# Redesigning a nanobody against a TcmI family polyketide cyclase

Target, a TcmI family type II polyketide cyclase from an unclassified Streptomyces: MQYTLIVARMDPQDTDRVADIWAESDATDLPHLVGVQHRRLFQYQGLYFQLIGSEERIGDRIEEVRGHELFQDVNEKLKPHIGAYDPQTWHSPADAMAKEFYSWNA

Starting nanobody, numbered sequentially along the chain: QVQLVESGGGLVQAGGSLRLSCAASGSTSSVNIYGWYRQAPGKERELVAAIETGGPRTYYADSVKGRFTISRDNAKNTVYLQMNSLKPEDTAVYYCAALAFAFFTEYWGQGTQVTVSS

In silico complex, binder last:
Amino acid sequence: MQYTLIVARMDPQDTDRVADIWAESDATDLPHLVGVQHRRLFQYQGLYFQLIGSEERIGDRIEEVRGHELFQDVNEKLKPHIGAYDPQTWHSPADAMAKEFYSWNA
Amino acid sequence: QVQLVESGGGLVQAGGSLRLSCAASGSTSSVNIYGWYRQAPGKERELVAAIETGGPRTYYADSVKGRFTISRDNAKNTVYLQMNSLKPEDTAVYYCAALAFAFFTEYWGQGTQVTVSS
């Protein structure tokens, strides 16, 4: 199981709308096309956290689907609600992704 | 698939101005933020300026505030960086980047050289 944690900014008032957008997207083929098995969304004081579980790294699958209508649709619907949380400190956009530094499994 | 092509780089005297352009094509409706980054030889790539597509926010590195302005022409799918009061330390390859937040997908241009002579 591979985990990806994305950190972004989101207005706390938008949690229901963002949840609806992802629920609609997860009901399509998109999670299968990307290889997503688990998705959890968290909000804390204006921060948005997306935890994605997959058996393989999703980056390679994303390269294959980034032109797909379903991929474009979810990104377009999220656009008014999700923004960069602190891009001034980034050396690249990838710095919005959390760095895993420990894992443990029972 | 988002393709980014930069233009407008070149050689300029200190104190001069340049305007960089980044033409975006392909599935640009999915892009949440456009940014300009720069990398000087032997240094890490750093953010210069960024602009959100879904809201009014812009971001600037402290080293360029008041001198550089990022803007966007939605009709042309083009992002601009107006660089004024250029200094030799602004010499770098400037890259346009785009980010879609749903799956944190980034796209990069090939870069354009800016050289500021003293």

All structures and binding effects described here were computed, and none was tested experimentally.

## Threonine 53 to glutamine

With threonine 53 changed to glutamine in CDR2, predicted binding fell. The threonine had only grazed the target's Lys79, and the variant could not be placed reliably on the target, leaving the cause unclear. The starting sequence remained the working design.

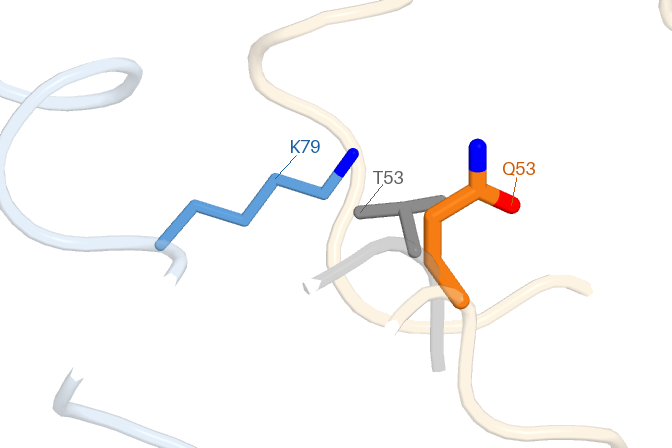
Threonine 53 to glutamine near Lys79, with the old side chain in gray, the new one in orange and the target in blue. Throughout, dashed lines are the polar contacts of just the one model drawn; the text follows the consensus of the predictions, so the two can differ.

## Isoleucine 33 to valine

Changing isoleucine 33 to valine in CDR1 left predicted binding about level. Isoleucine had brushed the target's Ala84, while the shorter valine made no consistent contact, so there was apparently little to lose. The substitution was not kept.

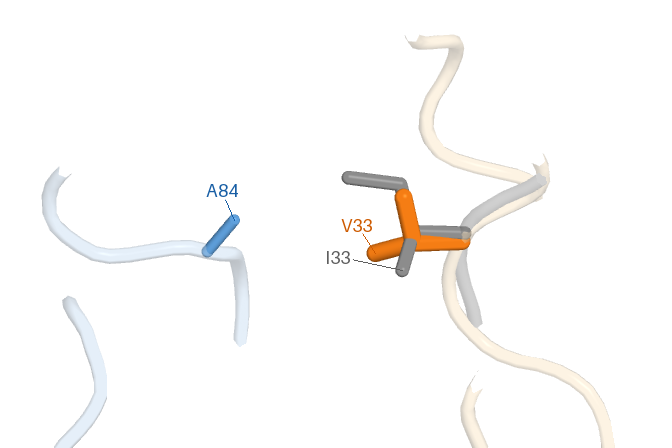
Isoleucine 33 to valine beside the target's Ala84.

## Serine 30 to tyrosine, leucine 99 to phenylalanine, glutamate 106 to serine

For serine 30 to tyrosine, leucine 99 to phenylalanine and glutamate 106 to serine together, the model expected binding to rise. In CDR1, Tyr30 kept serine's contacts with the target's helical Gln72 and Asn75 and extended to Glu76. In CDR3, Phe99 traded the target's Pro93 for Trp90, an aromatic partner. The binder's Ser106 lost the target's Ala94 but retained the backbone hydrogen bond to Arg66, which needs no particular side chain.

Broader packing by the rings may have helped, although no substitution could be credited individually. This variant became the working design.

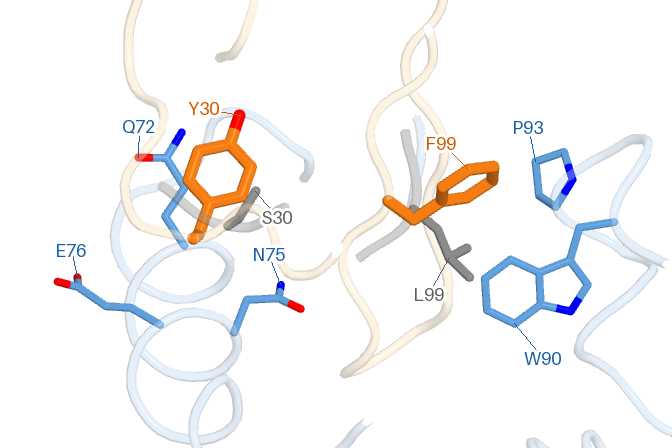
Serine 30 to tyrosine and leucine 99 to phenylalanine, with the target's Gln72, Asn75, Glu76, Trp90 and Pro93.

## Serine 29 to asparagine

Relative to the working design, serine 29 to asparagine was predicted to bind about the same. This CDR1 residue exchanged a hydrogen bond to the target's Glu76 for packing against it, and its backbone still bonded to the target's Lys79. The exchange seemed even, and serine stayed.

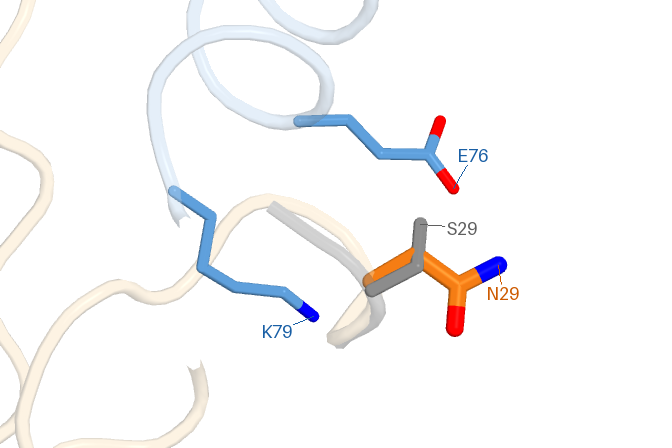
Serine 29 to asparagine beside the target's Glu76 and Lys79.

## Asparagine 32 to glutamine, phenylalanine 101 to alanine, phenylalanine 104 to serine

Checked in silico, asparagine 32 to glutamine, phenylalanine 101 to alanine and phenylalanine 104 to serine looked like a downgrade. In CDR1, Gln32 added hydrogen bonds to the target backbone at Lys79 and Ile82. In CDR3, however, Ala101 lost the target's Asn75, Gly83, Ala84 and Trp90, while Ser104 gave up Trp90 and Ala96 and bonded to the backbone of Pro93. The new hydrogen bonds probably could not replace the lost aromatic packing, and the variant was dropped.

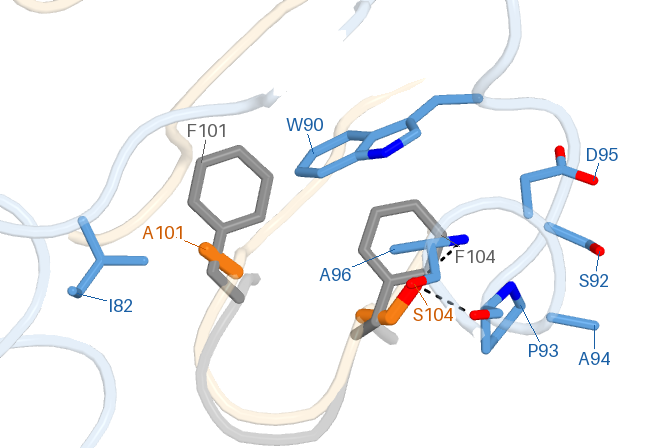
Phenylalanine 101 to alanine and phenylalanine 104 to serine, near the target's Ile82, Trp90, Pro93 and Ala96.

## Glycine 54 to isoleucine

With glycine 54 changed to isoleucine in CDR2, predicted binding rose. Glycine had scarcely reached the target's Lys79, whereas isoleucine rested against both Lys79 and Pro80. Lysine's hydrocarbon stem and proline's ring offer nonpolar surface, which plausibly suited the new side chain. The binder's Val31 and Asn32 also gained hydrogen bonds to the target's Lys79 and Ile82, respectively. Ile54 joined the working design.

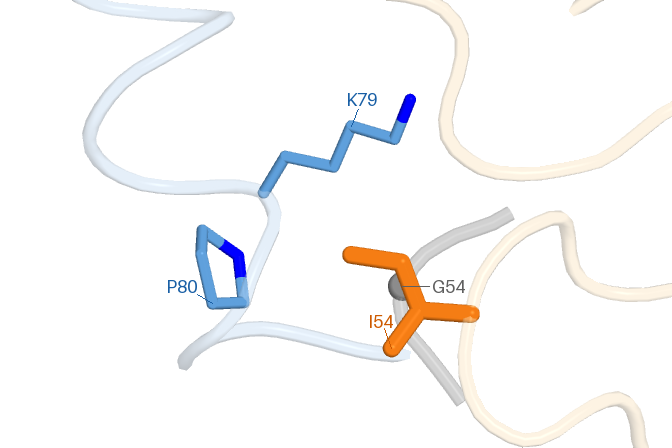
Glycine 54 to isoleucine beside the target's Lys79 and Pro80.

## Tyrosine 30 to lysine, phenylalanine 101 to histidine, alanine 102 to serine

Together, tyrosine 30 to lysine, phenylalanine 101 to histidine and alanine 102 to serine rendered the binder much weaker in the prediction. All the original residues had engaged the target's Asn75, and the binder's Ala102 had also nestled against the target's Trp22. Greater polarity may have disrupted this packing, but no dependable complex emerged to show how. The working design was unchanged.

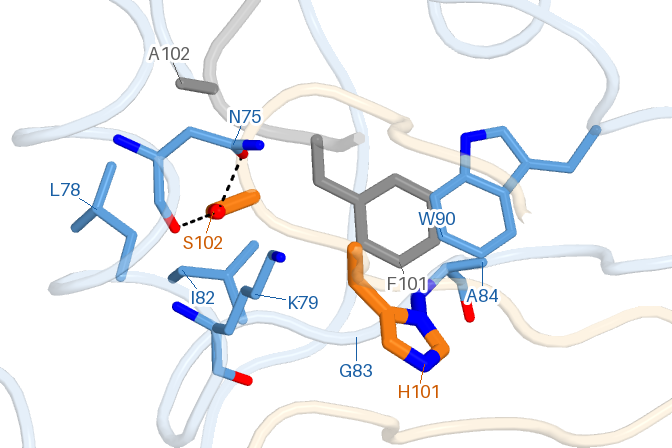
Phenylalanine 101 to histidine and alanine 102 to serine, near the target's Asn75, Leu78, Ile82 and Trp90.

## Isoleucine 33 to alanine, threonine 53 to isoleucine, phenylalanine 101 to serine

For isoleucine 33 to alanine, threonine 53 to isoleucine and phenylalanine 101 to serine, the model expected binding to fall. The binder's Ala33 lost a marginal contact, and Ile53 settled against the target's Lys79. Ser101 formed a hydrogen bond to the target's Ile82 backbone but no longer covered Gly83, Ala84 or Trp90. Losing the ring was a plausible cause, though it was not isolated. None of the substitutions was kept.

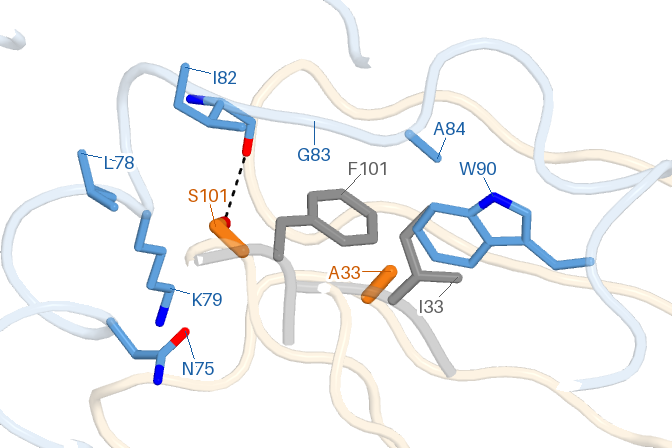
Isoleucine 33 to alanine and phenylalanine 101 to serine, near the target's Ile82, Gly83, Ala84 and Trp90.

## Isoleucine 33 to tryptophan, glutamate 52 to asparagine, phenylalanine 101 to threonine

Relative to the working design, isoleucine 33 to tryptophan, glutamate 52 to asparagine and phenylalanine 101 to threonine gave far worse predicted binding. The binder's Ile33 and Glu52, the latter in CDR2, had only skimmed the target around Ala84, where the binder's Phe101 packed. Added bulk or the missing phenyl ring could have been responsible, but the variant's placement was too uncertain to tell. It was discarded.

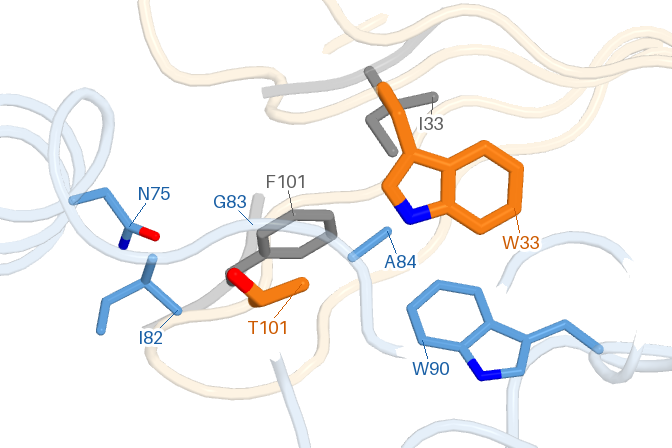
Isoleucine 33 to tryptophan and phenylalanine 101 to threonine, near the target's Ile82, Ala84 and Trp90.

## Tyrosine 30 to phenylalanine, phenylalanine 99 to asparagine, phenylalanine 103 to valine

In silico, tyrosine 30 to phenylalanine, phenylalanine 99 to asparagine and phenylalanine 103 to valine looked like a severe downgrade. Phe103 in CDR3 had filled a hydrophobic pocket lined by the target's Trp22, Leu30, Val34, Ile52, Ile62 and Phe71. Valine would probably underfill it, while the other substitutions removed a hydroxyl near the target's Gln72 and a ring against its Trp90. With no trustworthy structure, these effects could not be separated, and the variant was set aside.

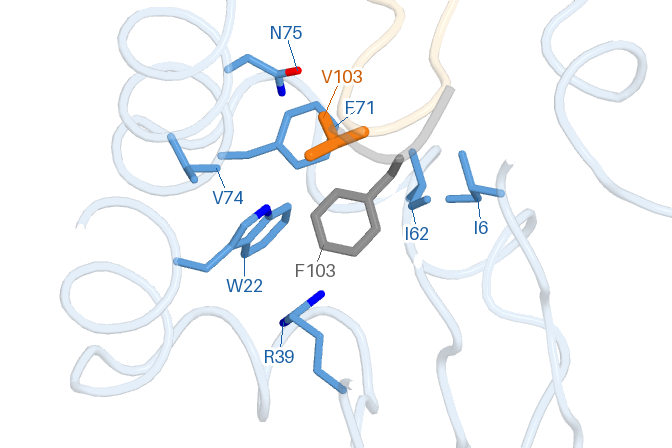
Phenylalanine 103 to valine among the target's Ile6, Trp22, Ile62 and Phe71.

## Phenylalanine 103 to tryptophan

With phenylalanine 103 changed to tryptophan, predicted binding fell. The larger ring kept the pocket contacts and also reached the target's Val36 and Arg39, but the binder's Ala100 and Thr105 lost hold of the target's Asn75 and Arg66, respectively. The surrounding loop may have accommodated the extra bulk poorly. Phenylalanine stayed.

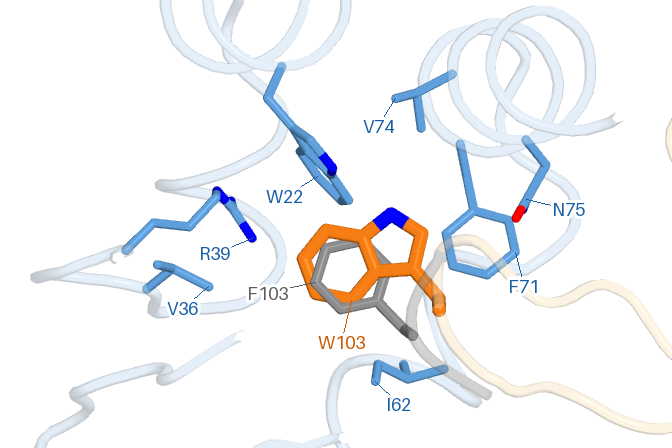
Phenylalanine 103 to tryptophan among the target's Trp22, Val36, Arg39, Ile62 and Phe71.

## Tyrosine 30 to aspartate

Changing tyrosine 30 to aspartate made the binder weaker in the prediction. Tyrosine had spanned the target's Gln72, Asn75 and Glu76, whereas aspartate reached only Asn75. Reduced coverage of the helix, and perhaps a negative charge near Glu76, could explain the decline. Tyrosine was retained.

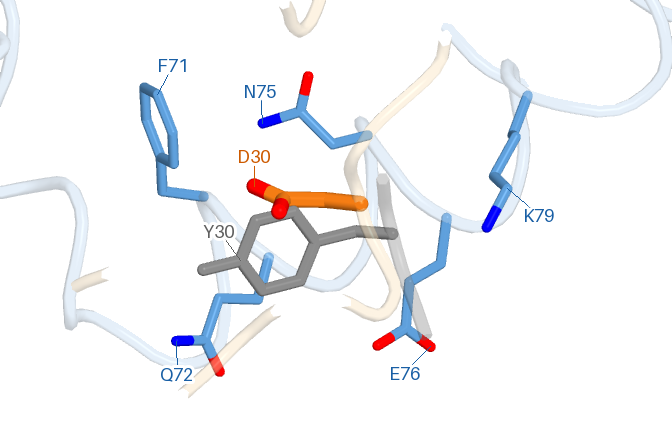
Tyrosine 30 to aspartate beside the target's Gln72, Asn75 and Glu76.

## Serine 29 to asparagine, phenylalanine 103 to tryptophan, phenylalanine 104 to proline

For serine 29 to asparagine, phenylalanine 103 to tryptophan and phenylalanine 104 to proline, the model expected binding to rise. The binder's Asn29 again packed against the target's Glu76. Trp103 sat differently this time, touching the target's Ile6, Val36 and Ile58 but neither Leu30 nor Arg39, and its backbone bonded to the target's Asn75. Pro104 kept the target's Pro93 and Ala96 and exchanged Trp90 for Ile6.

Alone, Asn29 had been neutral and Trp103 unfavorable, which suggested that proline, by restricting the backbone, helped seat the tryptophan. Proline was not tried alone, so this remained an inference. The variant became the working design.

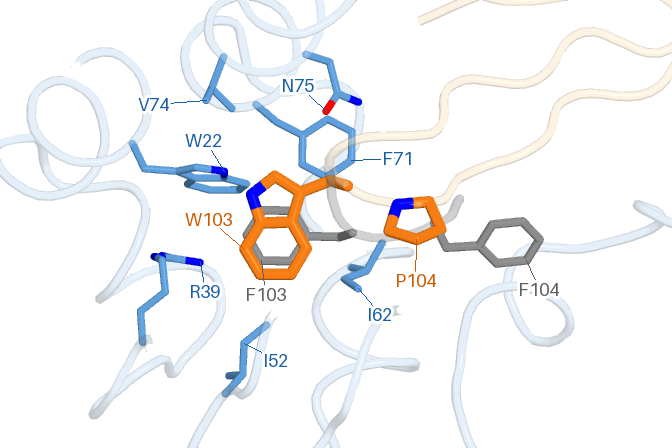
Phenylalanine 103 to tryptophan and phenylalanine 104 to proline, with the target's Trp22, Ile52, Ile62, Phe71 and Asn75.

## Asparagine 32 to isoleucine, phenylalanine 101 to tyrosine, proline 104 to isoleucine

Relative to the working design, asparagine 32 to isoleucine, phenylalanine 101 to tyrosine and proline 104 to isoleucine gave much poorer predicted binding. The binder's Ile32 could not reproduce asparagine's hydrogen bonds to the target backbone at Lys79 and Ile82. Tyr101 left the target's Gly83 and Trp90 for Ala96, and Ile104 left Pro93 for Met97. Any of these shifts could have contributed, and the variant was dropped.

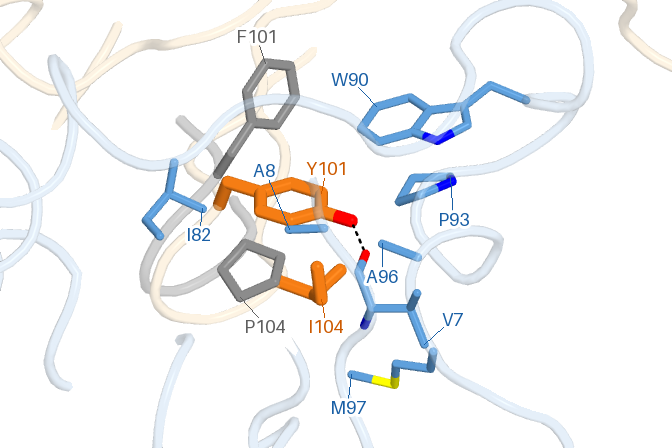
Phenylalanine 101 to tyrosine and proline 104 to isoleucine, near the target's Trp90, Pro93, Ala96 and Met97.

## Isoleucine 33 to methionine

Checked in silico, isoleucine 33 to methionine looked like an upgrade. Isoleucine had barely reached the target's Pro87, while methionine lay against it. A longer, flexible, nonpolar chain probably bridged a gap that the branched one could not. Met33 entered the working design.

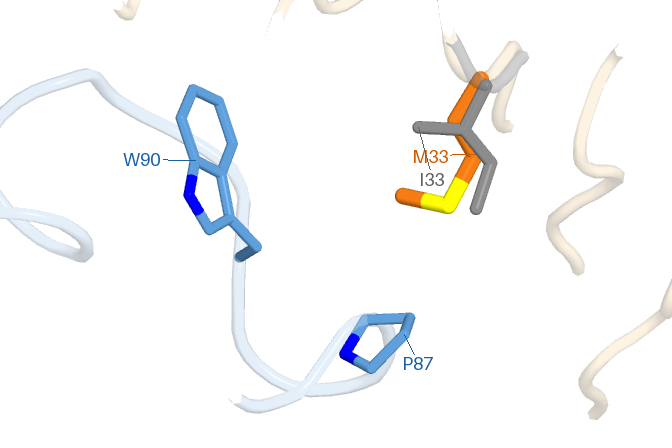
Isoleucine 33 to methionine near the target's Pro87 and Trp90.

## Tyrosine 59 to alanine

With tyrosine 59 changed to alanine in CDR2, predicted binding fell. Tyrosine had covered the target's Pro87 and Gln88, and alanine kept only Gln88. Aromatic rings pack well against proline, and a new backbone hydrogen bond from the binder's Tyr60 to the target's Gln88 apparently did not compensate. Tyr59 stayed.

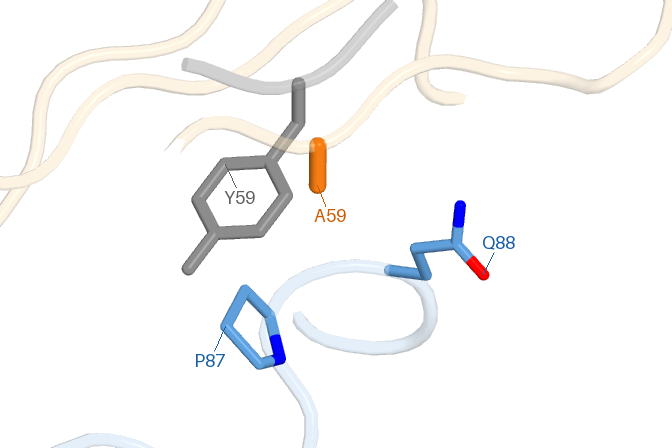
Tyrosine 59 to alanine beside the target's Pro87 and Gln88.

## Proline 104 to methionine

Changing proline 104 to methionine sharply weakened predicted binding. Methionine still met the target's Ile6 and Ala96 but lost Trp90 and Pro93. The binder's Phe99 and framework Tyr37 also lost their contacts with the target's Trp90. This wider disturbance suggested that proline shaped the loop around Trp103 as well as packing directly. Proline was kept.

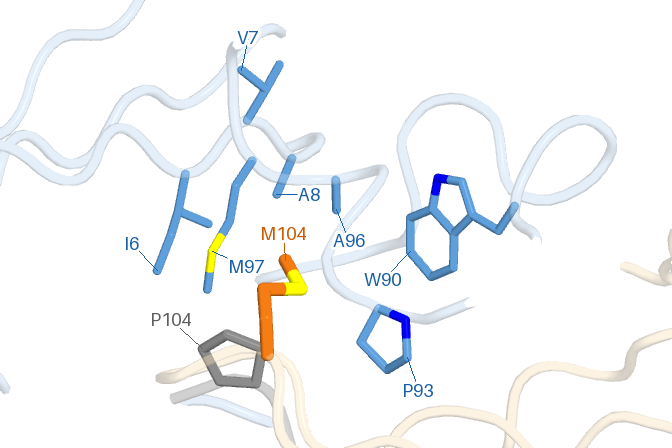
Proline 104 to methionine among the target's Ile6, Trp90, Pro93 and Ala96.

## Asparagine 29 to serine

For asparagine 29 to serine, the model expected binding to hold roughly steady. Serine regained its hydrogen bond to the target's Glu76, and the backbone bond to the target's Lys79 persisted. Either small polar residue seemed adequate, and asparagine remained.

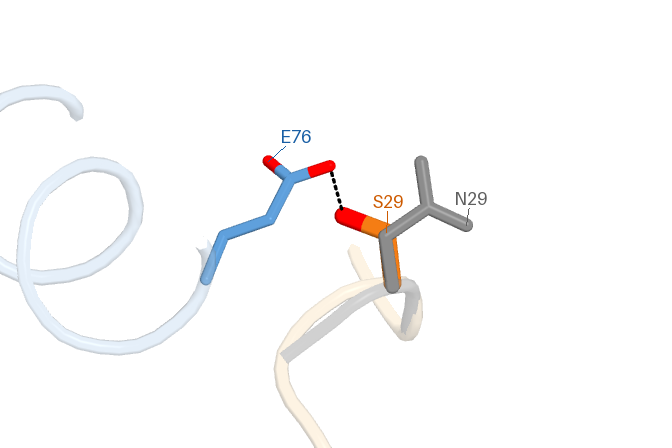
Asparagine 29 to serine beside the target's Glu76.

## The resulting design

The best design overall carried Asn29, Tyr30, Met33, Ile54, Phe99, Trp103, Pro104 and Ser106. It was predicted to bind far better than the starting nanobody, with a confidently modeled interface.

Final sequence: QVQLVESGGGLVQAGGSLRLSCAASGSTNYVNMYGWYRQAPGKERELVAAIETIGPRTYYADSVKGRFTISRDNAKNTVYLQMNSLKPEDTAVYYCAAFAFAWPTSYWGQGTQVTVSS

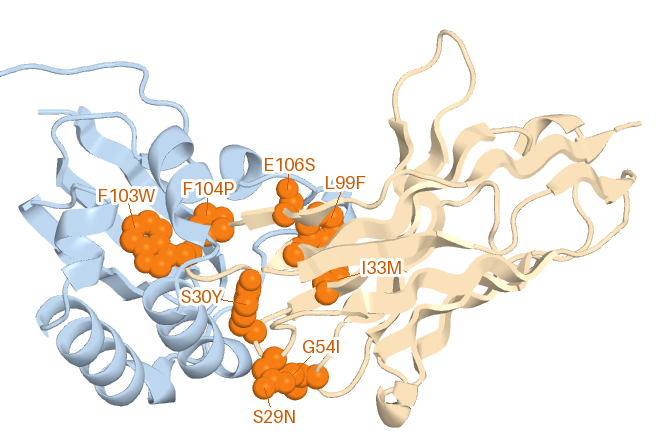
The final complex, with the target in pale blue, the binder in pale orange and side chains that differ from the start as orange spheres.

## What this target wants from a binder

The predictions favored a large aromatic at binder position 103, filling the pocket formed by the target's Trp22, Val34, Ile52, Ile62 and Phe71. Tryptophan improved on phenylalanine only in a variant that also had proline at binder position 104, so the two are best kept together. Phenylalanines at binder positions 99 and 101 covered the target's Trp90. Every variant replacing either one fared worse, though always alongside other substitutions.

Around this core, the models favored the binder's Tyr30 along the target's helix from Gln72 to Glu76, Ile54 against the target's Lys79 and Pro80, and Met33 and Tyr59 against its Pro87. The binder's Asn32 supplied hydrogen bonding to the target backbone, and position 29 accepted serine or asparagine.

The predictions argued against trading aromatic packing for small or polar side chains, even when new hydrogen bonds appeared. They also disfavored aspartate at binder position 30, glutamine at 53 and, beside Trp103, a flexible methionine in place of Pro104.